Designing a nanobody against NIS1

How does one binder satisfy a surface where opposite charges lie among greasy side chains? This site on NIS1, a secreted protein from Diaporthales, mixes arginines and acidic residues with aromatic and aliphatic groups across strands and loops. Covering it displaces water, so buried polar groups need new partners.

The target sequence is: MRASSVLTASASLFSLAHARIFGVGVPSTIKPGDTFDLIIEAQNYIQPVTDVAIAVGYSLGGAPAADGLGIFLTAFDLVDESNVPVNYNKSVTLPATAHTGAATFTASLTTLYGARYEPTLVPFSISFTIGNETSTAYVYDGL

The starting nanobody is: QVQLVESGGGLVQPGRSLRLSCAASGYIKNILDYAWYRQAPGKQRELVASITIHGSAEYADSVKGRFTISRDNGKNTVYLQMNSLKPEDTAVYYCNVNGRDYWGQGTQVTVSS

Predicted structure:
Amino acid sequence: MRASSVLTASASLFSLAHARIFGVGVPSTIKPGDTFDLIIEAQNYIQPVTDVAIAVGYSLGGAPAADGLGIFLTAFDLVDESNVPVNYNKSVTLPATAHTGAATFTASLTTLYGARYEPTLVPFSISFTIGNETSTAYVYDGL
Amino acid sequence: QVQLVESGGGLVQPGRSLRLSCAASGYIKNILDYAWYRQAPGKQRELVASITIHGSAEYADSVKGRFTISRDNGKNTVYLQMNSLKPEDTAVYYCNVNGRDYWGQGTQVTVSS
Repeated sequence: MRASSVLTASASLFSLAHARIFGVGVPSTIKPGDTFDLIIEAQNYIQPVTDVAIAVGYSLGGAPAADGLGIFLTAFDLVDESNVPVNYNKSVTLPATAHTGAATFTASLTTLYGARYEPTLVPFSISFTIGNETSTAYVYDGL
Repeated sequence: QVQLVESGGGLVQPGRSLRLSCAASGYIKNILDYAWYRQAPGKQRELVASITIHGSAEYADSVKGRFTISRDNGKNTVYLQMNSLKPEDTAVYYCNVNGRDYWGQGTQVTVSS
């Protein structure tokens, strides 16, 4: 049990406990087979938010079909990271079989806004390159 | 980038009403929520009201029952109906989209006899 953080987080963060994901980022170039950090950007927000999950994929060339993610990469449960106004990372691996060239990274965030837990789907879409080395430079999409 | 233009402010006597508008334009992918903030001279900007994409509104305690936030998604516009204005409401009012750090010029509201 992670008892040491629960009371401190509840009490000390009550005025700062509200945050929302406003964007995501990936390296501008990613090498097939590499594991990279998906940056999830979070900032203070006026209401509590329950970030349920984010599912991510990619497509070669431009964006995939509307409401699609292209080729599925992975998904993450985000509930325990909700309401913390600090960027955090999730590890994602690009398949070794991915073809080089221009590509689009896609994400679908499922989140519940406010005290009414209003379910909201938030899409992100980032142009990036599948290439020979994973860059340290990042590209972002956000609200 | 997103551009925000607030309007509708003015000088009014206590107890009167004003209606603020804010038009959002430029590169806007998804407007999930709007908010109104206000800032009096020498004070920090404070939240006044917010409204979600689902139409749920929240208000600061100091304005509950007097102010109403609303939105017109077809016009990318948010409104603030301010009734029973008090001198304490005097401030520059700013709208906000999606909680991001993008701000317009704001619109001045002055409540004075």

All structures and effects on binding here are computed predictions, not measurements. Residues are numbered sequentially along each chain, without an antibody scheme. Every change is made to the binder, on the best design so far, called the baseline.

What happens when Lys29 goes to His and Thr52 to Lys? In CDR1, Lys29 forms a salt bridge with target Asp141, while Thr52 in CDR2 hydrogen bonds to target Glu118. Predicted affinity falls, and no reliable bound arrangement emerges. A mostly neutral histidine may weaken the bridge, but either change could be responsible.

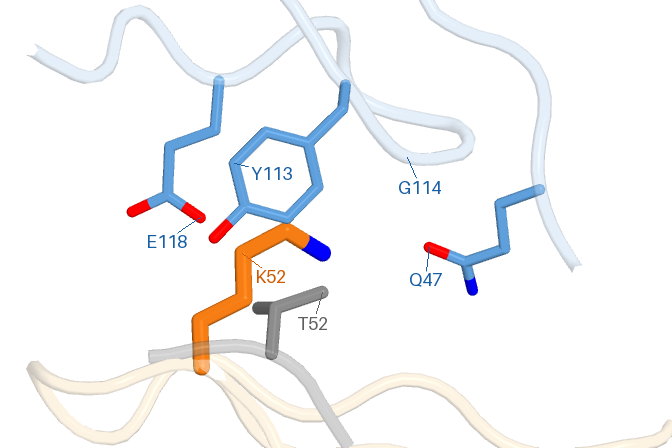
Thr52 to Lys, with the old side chain gray, the new one orange, and target Gln47, Tyr113, Gly114 and Glu118 blue. The close-ups each come from a single predicted structure, whose polar contacts are dashed; the description keeps to bonds found in a majority of the models.

How does Asn98 to Tyr fare? This CDR3 asparagine rests against target Leu143 and hydrogen bonds through its backbone to target Arg20. The change is predicted to be harmful. The new contacts are uncertain, though the ring may fit poorly where the small amide sat.

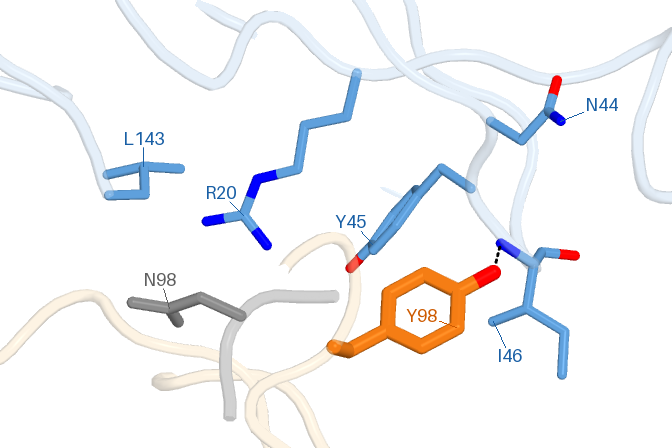
Asn98 to Tyr, with target Arg20, Tyr45, Ile46 and Leu143.

What about Asn98 to Ser together with Glu58 to Arg? Asn98 meets target Arg20 and Leu143, whereas Glu58 in CDR2 only grazes target Gln47. The result is a large predicted loss, with no dependable placement of the binder. Position 98 may need asparagine's particular shape, although the charge reversal at 58 cannot be excluded as the cause.

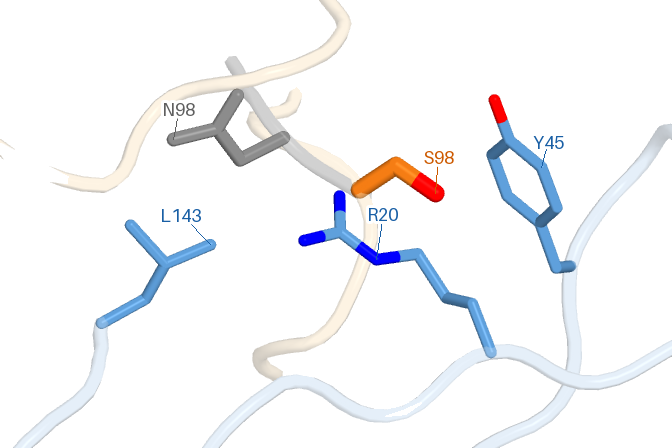
Asn98 to Ser, with target Arg20, Tyr45 and Leu143.

What does Asp33 to Glu do? Asp33 in CDR1 makes a salt bridge with target Arg20, and both hydrogen bonds to and lies against target Tyr45. Predicted affinity decreases, and the binding geometry is unresolved. Glutamate keeps the charge but adds a methylene group, suggesting that the carboxylate's exact placement matters.

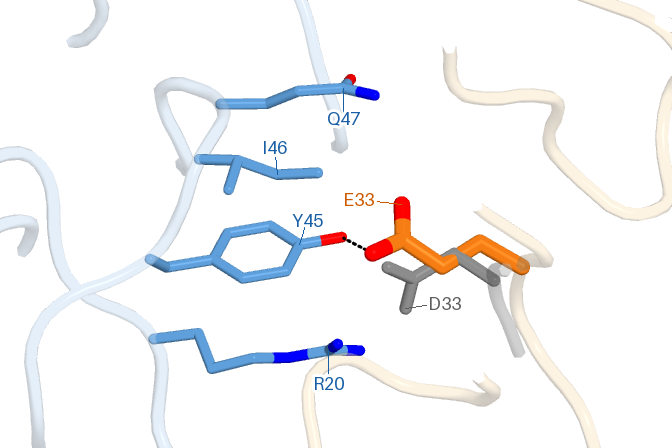
Asp33 to Glu, with target Arg20, Tyr45, Ile46 and Gln47.

What follows from combining Lys29 to Leu, Asn30 to Val, Asn98 to Lys and Tyr102 to Trp? Lys29 pairs with target Asp141, Asn30 brushes target Pro123 and Leu143, Asn98 meets target Arg20 and Leu143, and Tyr102 in CDR3 has no consistent partner. The set is predicted to be severely damaging and yields no trustworthy complex. Removing a salt bridge and putting a positive charge near target Arg20 are plausible causes, but neither is isolated.

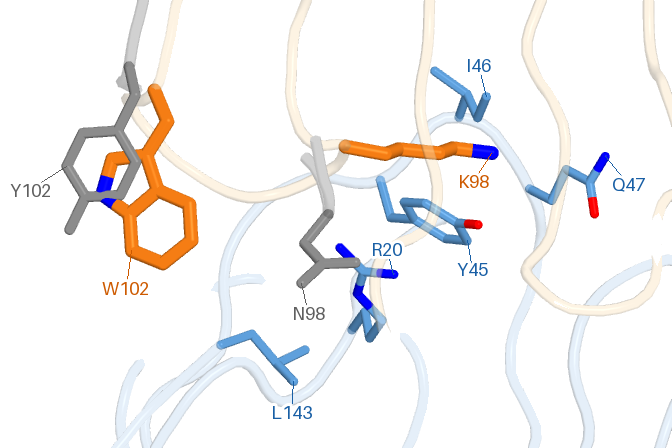
Asn98 to Lys and Tyr102 to Trp, laid onto the baseline's pose, with target Arg20, Tyr45, Ile46, Gln47 and Leu143.

How do Asp33 to Gly, Ser56 to Gly, Glu58 to Asp and Gly99 to Leu act together? Asp33 engages target Arg20 and Tyr45, Ser56 hydrogen bonds to target Glu118, Glu58 skims target Gln47, and the Gly99 backbone bonds to target Gln43. Predicted affinity falls sharply, leaving the new contacts unknown. The new glycines remove polar side chains and may loosen their loops, though the blame cannot be assigned to one change.

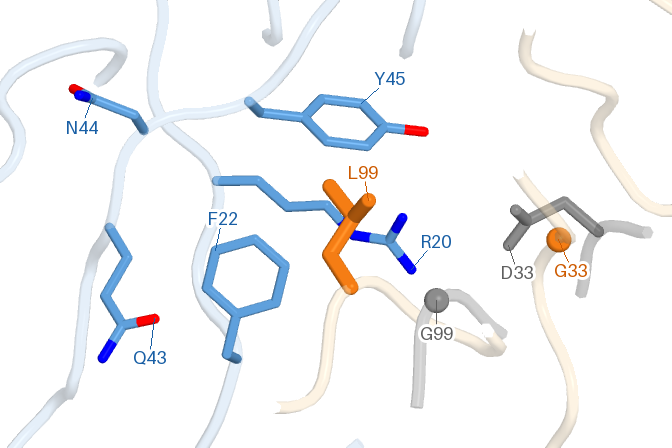
Gly99 to Leu and Asp33 to Gly, with target Arg20, Phe22, Gln43 and Tyr45.

What is the effect of Thr52 to Ala alone? The threonine hydrogen bonds to target Glu118. This design shows a predicted loss and cannot be placed with confidence. Alanine has no hydroxyl to offer the carboxylate, and the earlier lysine also lacked one, so a short hydrogen bond donor seems to suit this position.

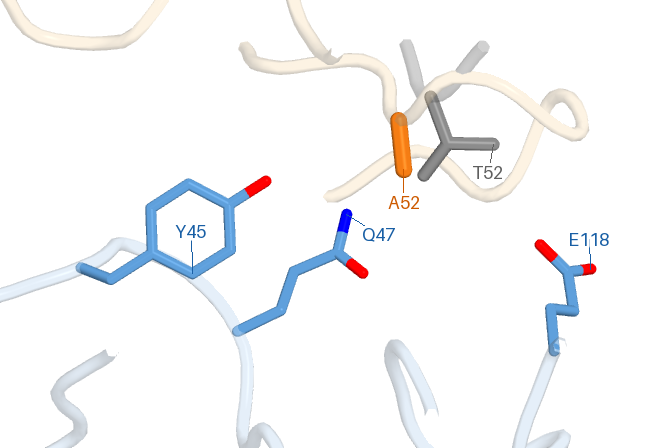
Thr52 to Ala, with target Tyr45, Gln47 and Glu118.

How does the interface respond to Asp33 to Tyr? The aspartate's partners are again target Arg20 and Tyr45. The change is predicted to be very harmful, so the starting nanobody remains the baseline. No clear binding mode emerges, but tyrosine gives up both the charge and the short reach, which may explain a larger penalty than glutamate's.

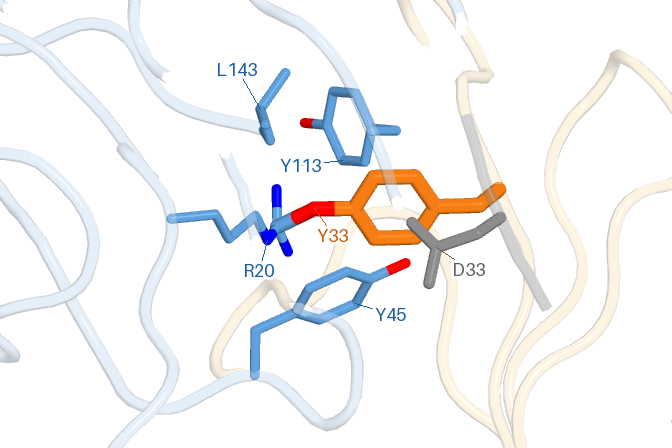
Asp33 to Tyr, with target Arg20, Tyr45, Tyr113 and Leu143.

What comes of Asn30 to Met with Ser50 to Trp? Asn30 in CDR1 lightly touches target Pro123 and Leu143, and Ser50 in CDR2 sits against target Ile46. Predicted affinity rises, and both changes enter the baseline. Trp50 covers target Ile46 and Gln47, while Met30 only skims target Thr120, Leu121, Pro123 and Leu143. Elsewhere, binder Lys29 gains a hydrogen bond to the backbone of target Pro123, binder Leu32 meets target Arg20, and binder His54 loses its bond to the backbone of target Pro119. The broad indole probably buries more surface than serine, though its contribution is not separated from methionine's.

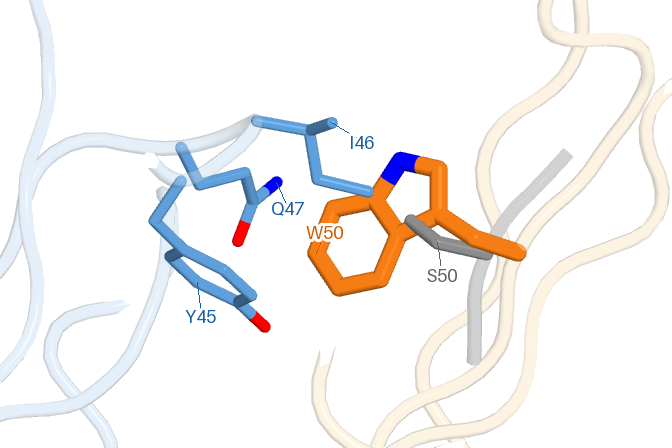
Ser50 to Trp, with target Tyr45, Ile46 and Gln47.

Where does His54 to Ser lead? This CDR2 histidine leans on target Glu118 and hydrogen bonds to target Thr120. The change is predicted to be advantageous and is kept. Ser54 hydrogen bonds to target Glu118 through both backbone and side chain, while binder Trp50 adds a hydrogen bond to target Tyr45 and packing against target Tyr113 and Gly114. The small donor may let the loop settle more snugly around the carboxylate.

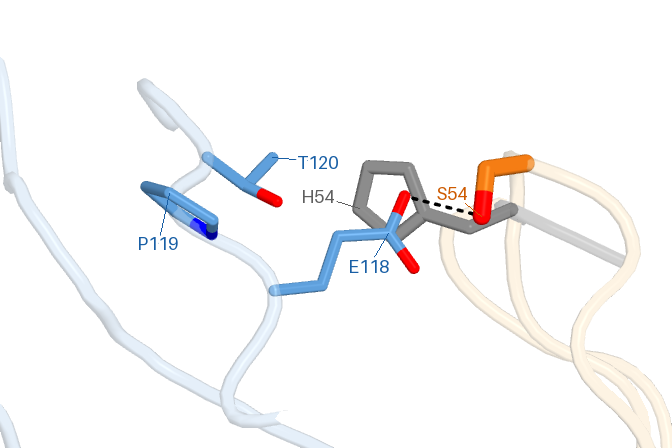
His54 to Ser, with target Glu118, Pro119 and Thr120.

What happens with Lys29 to Ser? In this baseline, the lysine bridges to target Asp141 and lies against target Gly142. Predicted affinity decreases steeply, so lysine stays. The variant's contacts are unresolved, but serine has neither the charge nor the length for that bridge, a reading consistent with the earlier histidine and leucine designs.

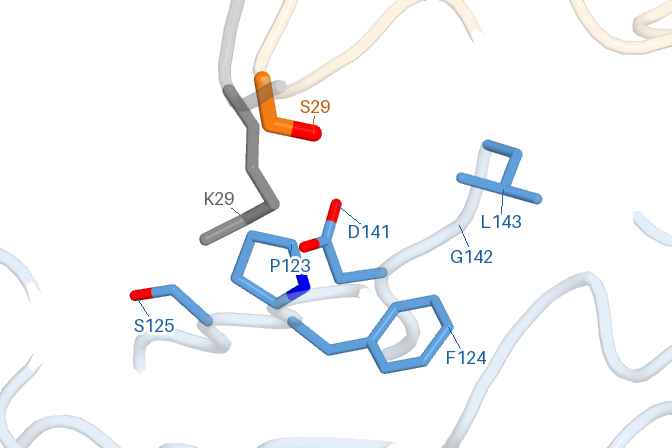
Lys29 to Ser, with target Pro123, Phe124, Asp141 and Gly142.

How does a design with Ser54 to Tyr, Ser56 to Arg, Glu58 to Ile and Gly99 to Leu compare? Ser54 bonds to target Glu118, Ser56 now just grazes target Arg116, Glu58 brushes target Gln47 and Ala115, and the Gly99 backbone bonds to target Gln43. There is a predicted gain, and all four changes are carried forward.

Tyr54 lies against target Glu118 and Pro119 and hydrogen bonds to the latter's backbone. Arg56 forms a salt bridge with target Glu118, although it also presses against the like-charged target Arg116. Leu99 covers target Tyr45 and Ile46, and Ile58 only skims that isoleucine. Binder Leu32 loses its backbone bond to target Tyr113 and its contact with target Val122, and the binder's framework Leu47 leaves target Ile46. The new packing and charge pairing presumably outweigh these costs, with the credit unassigned. Leu99 also appeared in an earlier losing combination, so a group's result need not apply to each member.

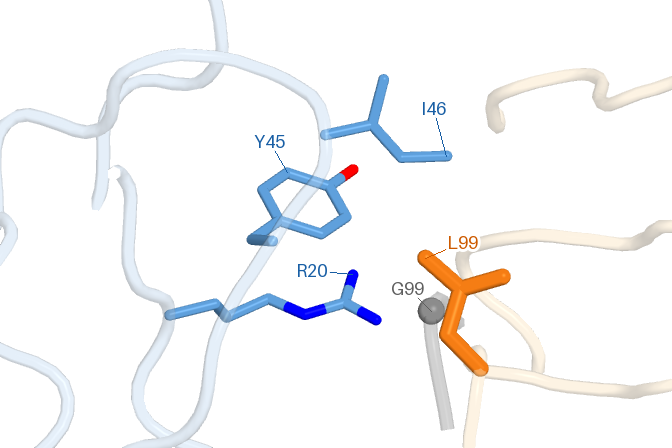
Gly99 to Leu, with target Arg20, Tyr45 and Ile46.

What does Leu99 to Phe bring? The CDR3 leucine rests on target Tyr45 and Ile46. The change is predicted to be tolerated, with no clear difference, and the baseline keeps leucine. Phe99 touches the same residues. Binder Leu32 gains contact with target Arg20 and binder Arg56 bonds to target Gln47, while binder Trp50 loses its packing against target Tyr45. Either hydrophobic side chain appears able to cover this patch.

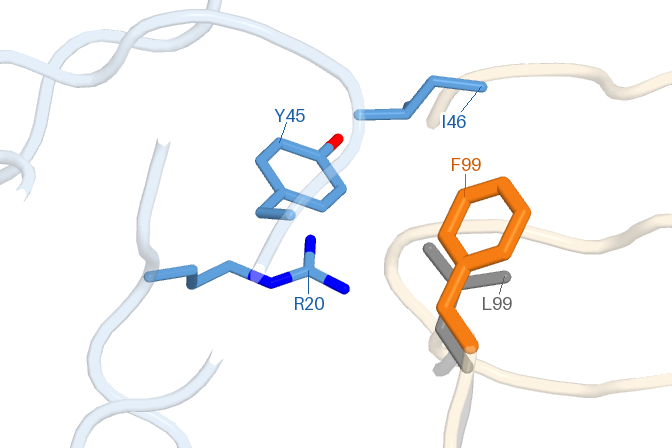
Leu99 to Phe, with target Arg20, Tyr45 and Ile46.

What if Tyr54 goes to Gly and Asn98 to Gly? Tyr54 contacts target Glu118 and Pro119, and Asn98 contacts target Arg20 and Leu143. The pair is predicted to be strongly damaging and is dropped. No reliable complex shows why, but lost packing and more flexible loops are plausible. Since a small serine serves at 54 and every design altering Asn98 loses ground, position 98 may bear much of the cost.

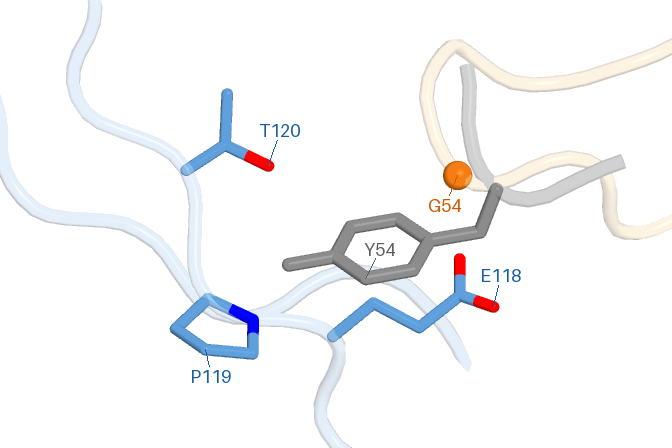
Tyr54 to Gly, with target Glu118, Pro119 and Thr120.

How does Ala57 to Thr turn out? This CDR2 alanine makes no lasting contact with the target. The change is predicted to be helpful and joins the baseline. Thr57 has no steady partner either, so the contacts do not explain the result.

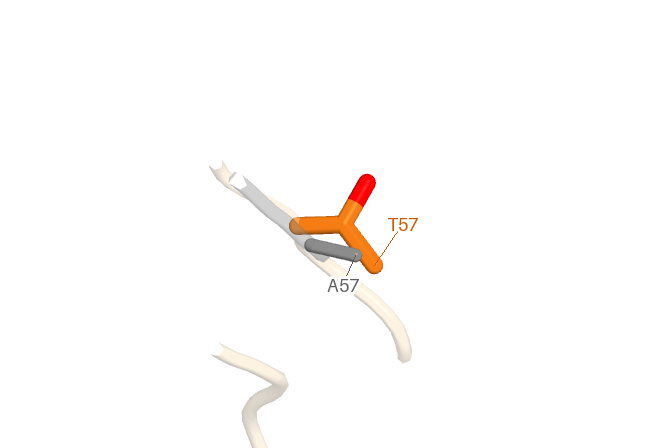
Ala57 to Thr, with no target residue near enough to be drawn.

That design is the best overall, with a confidently modelled interface and a large predicted gain over the start. It carries Asn30 to Met, Ser50 to Trp, His54 to Tyr, Ser56 to Arg, Ala57 to Thr, Glu58 to Ile and Gly99 to Leu.

Its sequence is: QVQLVESGGGLVQPGRSLRLSCAASGYIKMILDYAWYRQAPGKQRELVAWITIYGRTIYADSVKGRFTISRDNGKNTVYLQMNSLKPEDTAVYYCNVNLRDYWGQGTQVTVSS

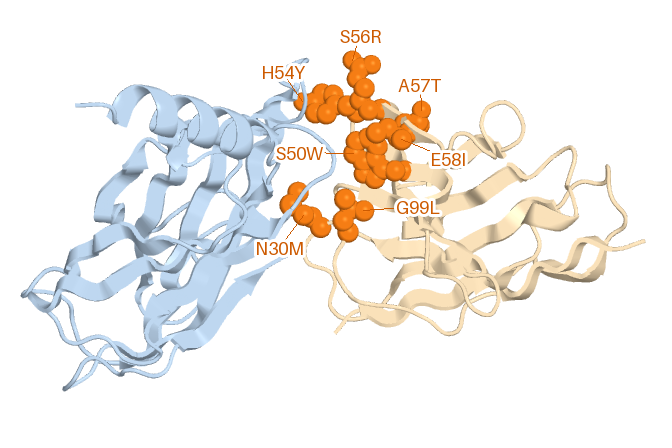
The whole final complex, with the target pale blue, the binder pale orange and side chains that differ from the start as orange spheres.

So what does this target want from a binder? The predictions favor well-placed polar anchors: a long, positive Lys29 for target Asp141, a short, acidic Asp33 for target Arg20 and Tyr45, and Asn98 beside target Arg20 and Leu143. Near target Glu118 they favor hydrogen bond donors, with threonine at binder position 52, serine or tyrosine at 54 and, as part of a combination, arginine at 56.

Around these anchors, the favored designs add hydrophobic cover, though it arrives only in grouped changes: Trp50 and Leu99 over target Tyr45 and Ile46, with phenylalanine also acceptable at 99, and Met30 against target Val122 and Leu143. The unchanged binder residues Leu32 and Arg100 extend the interface to target Tyr113 and Phe22. The predictions argue against removing the charge at binder position 29, lengthening or neutralizing Asp33, replacing Asn98, or trimming contacting loop side chains to glycine.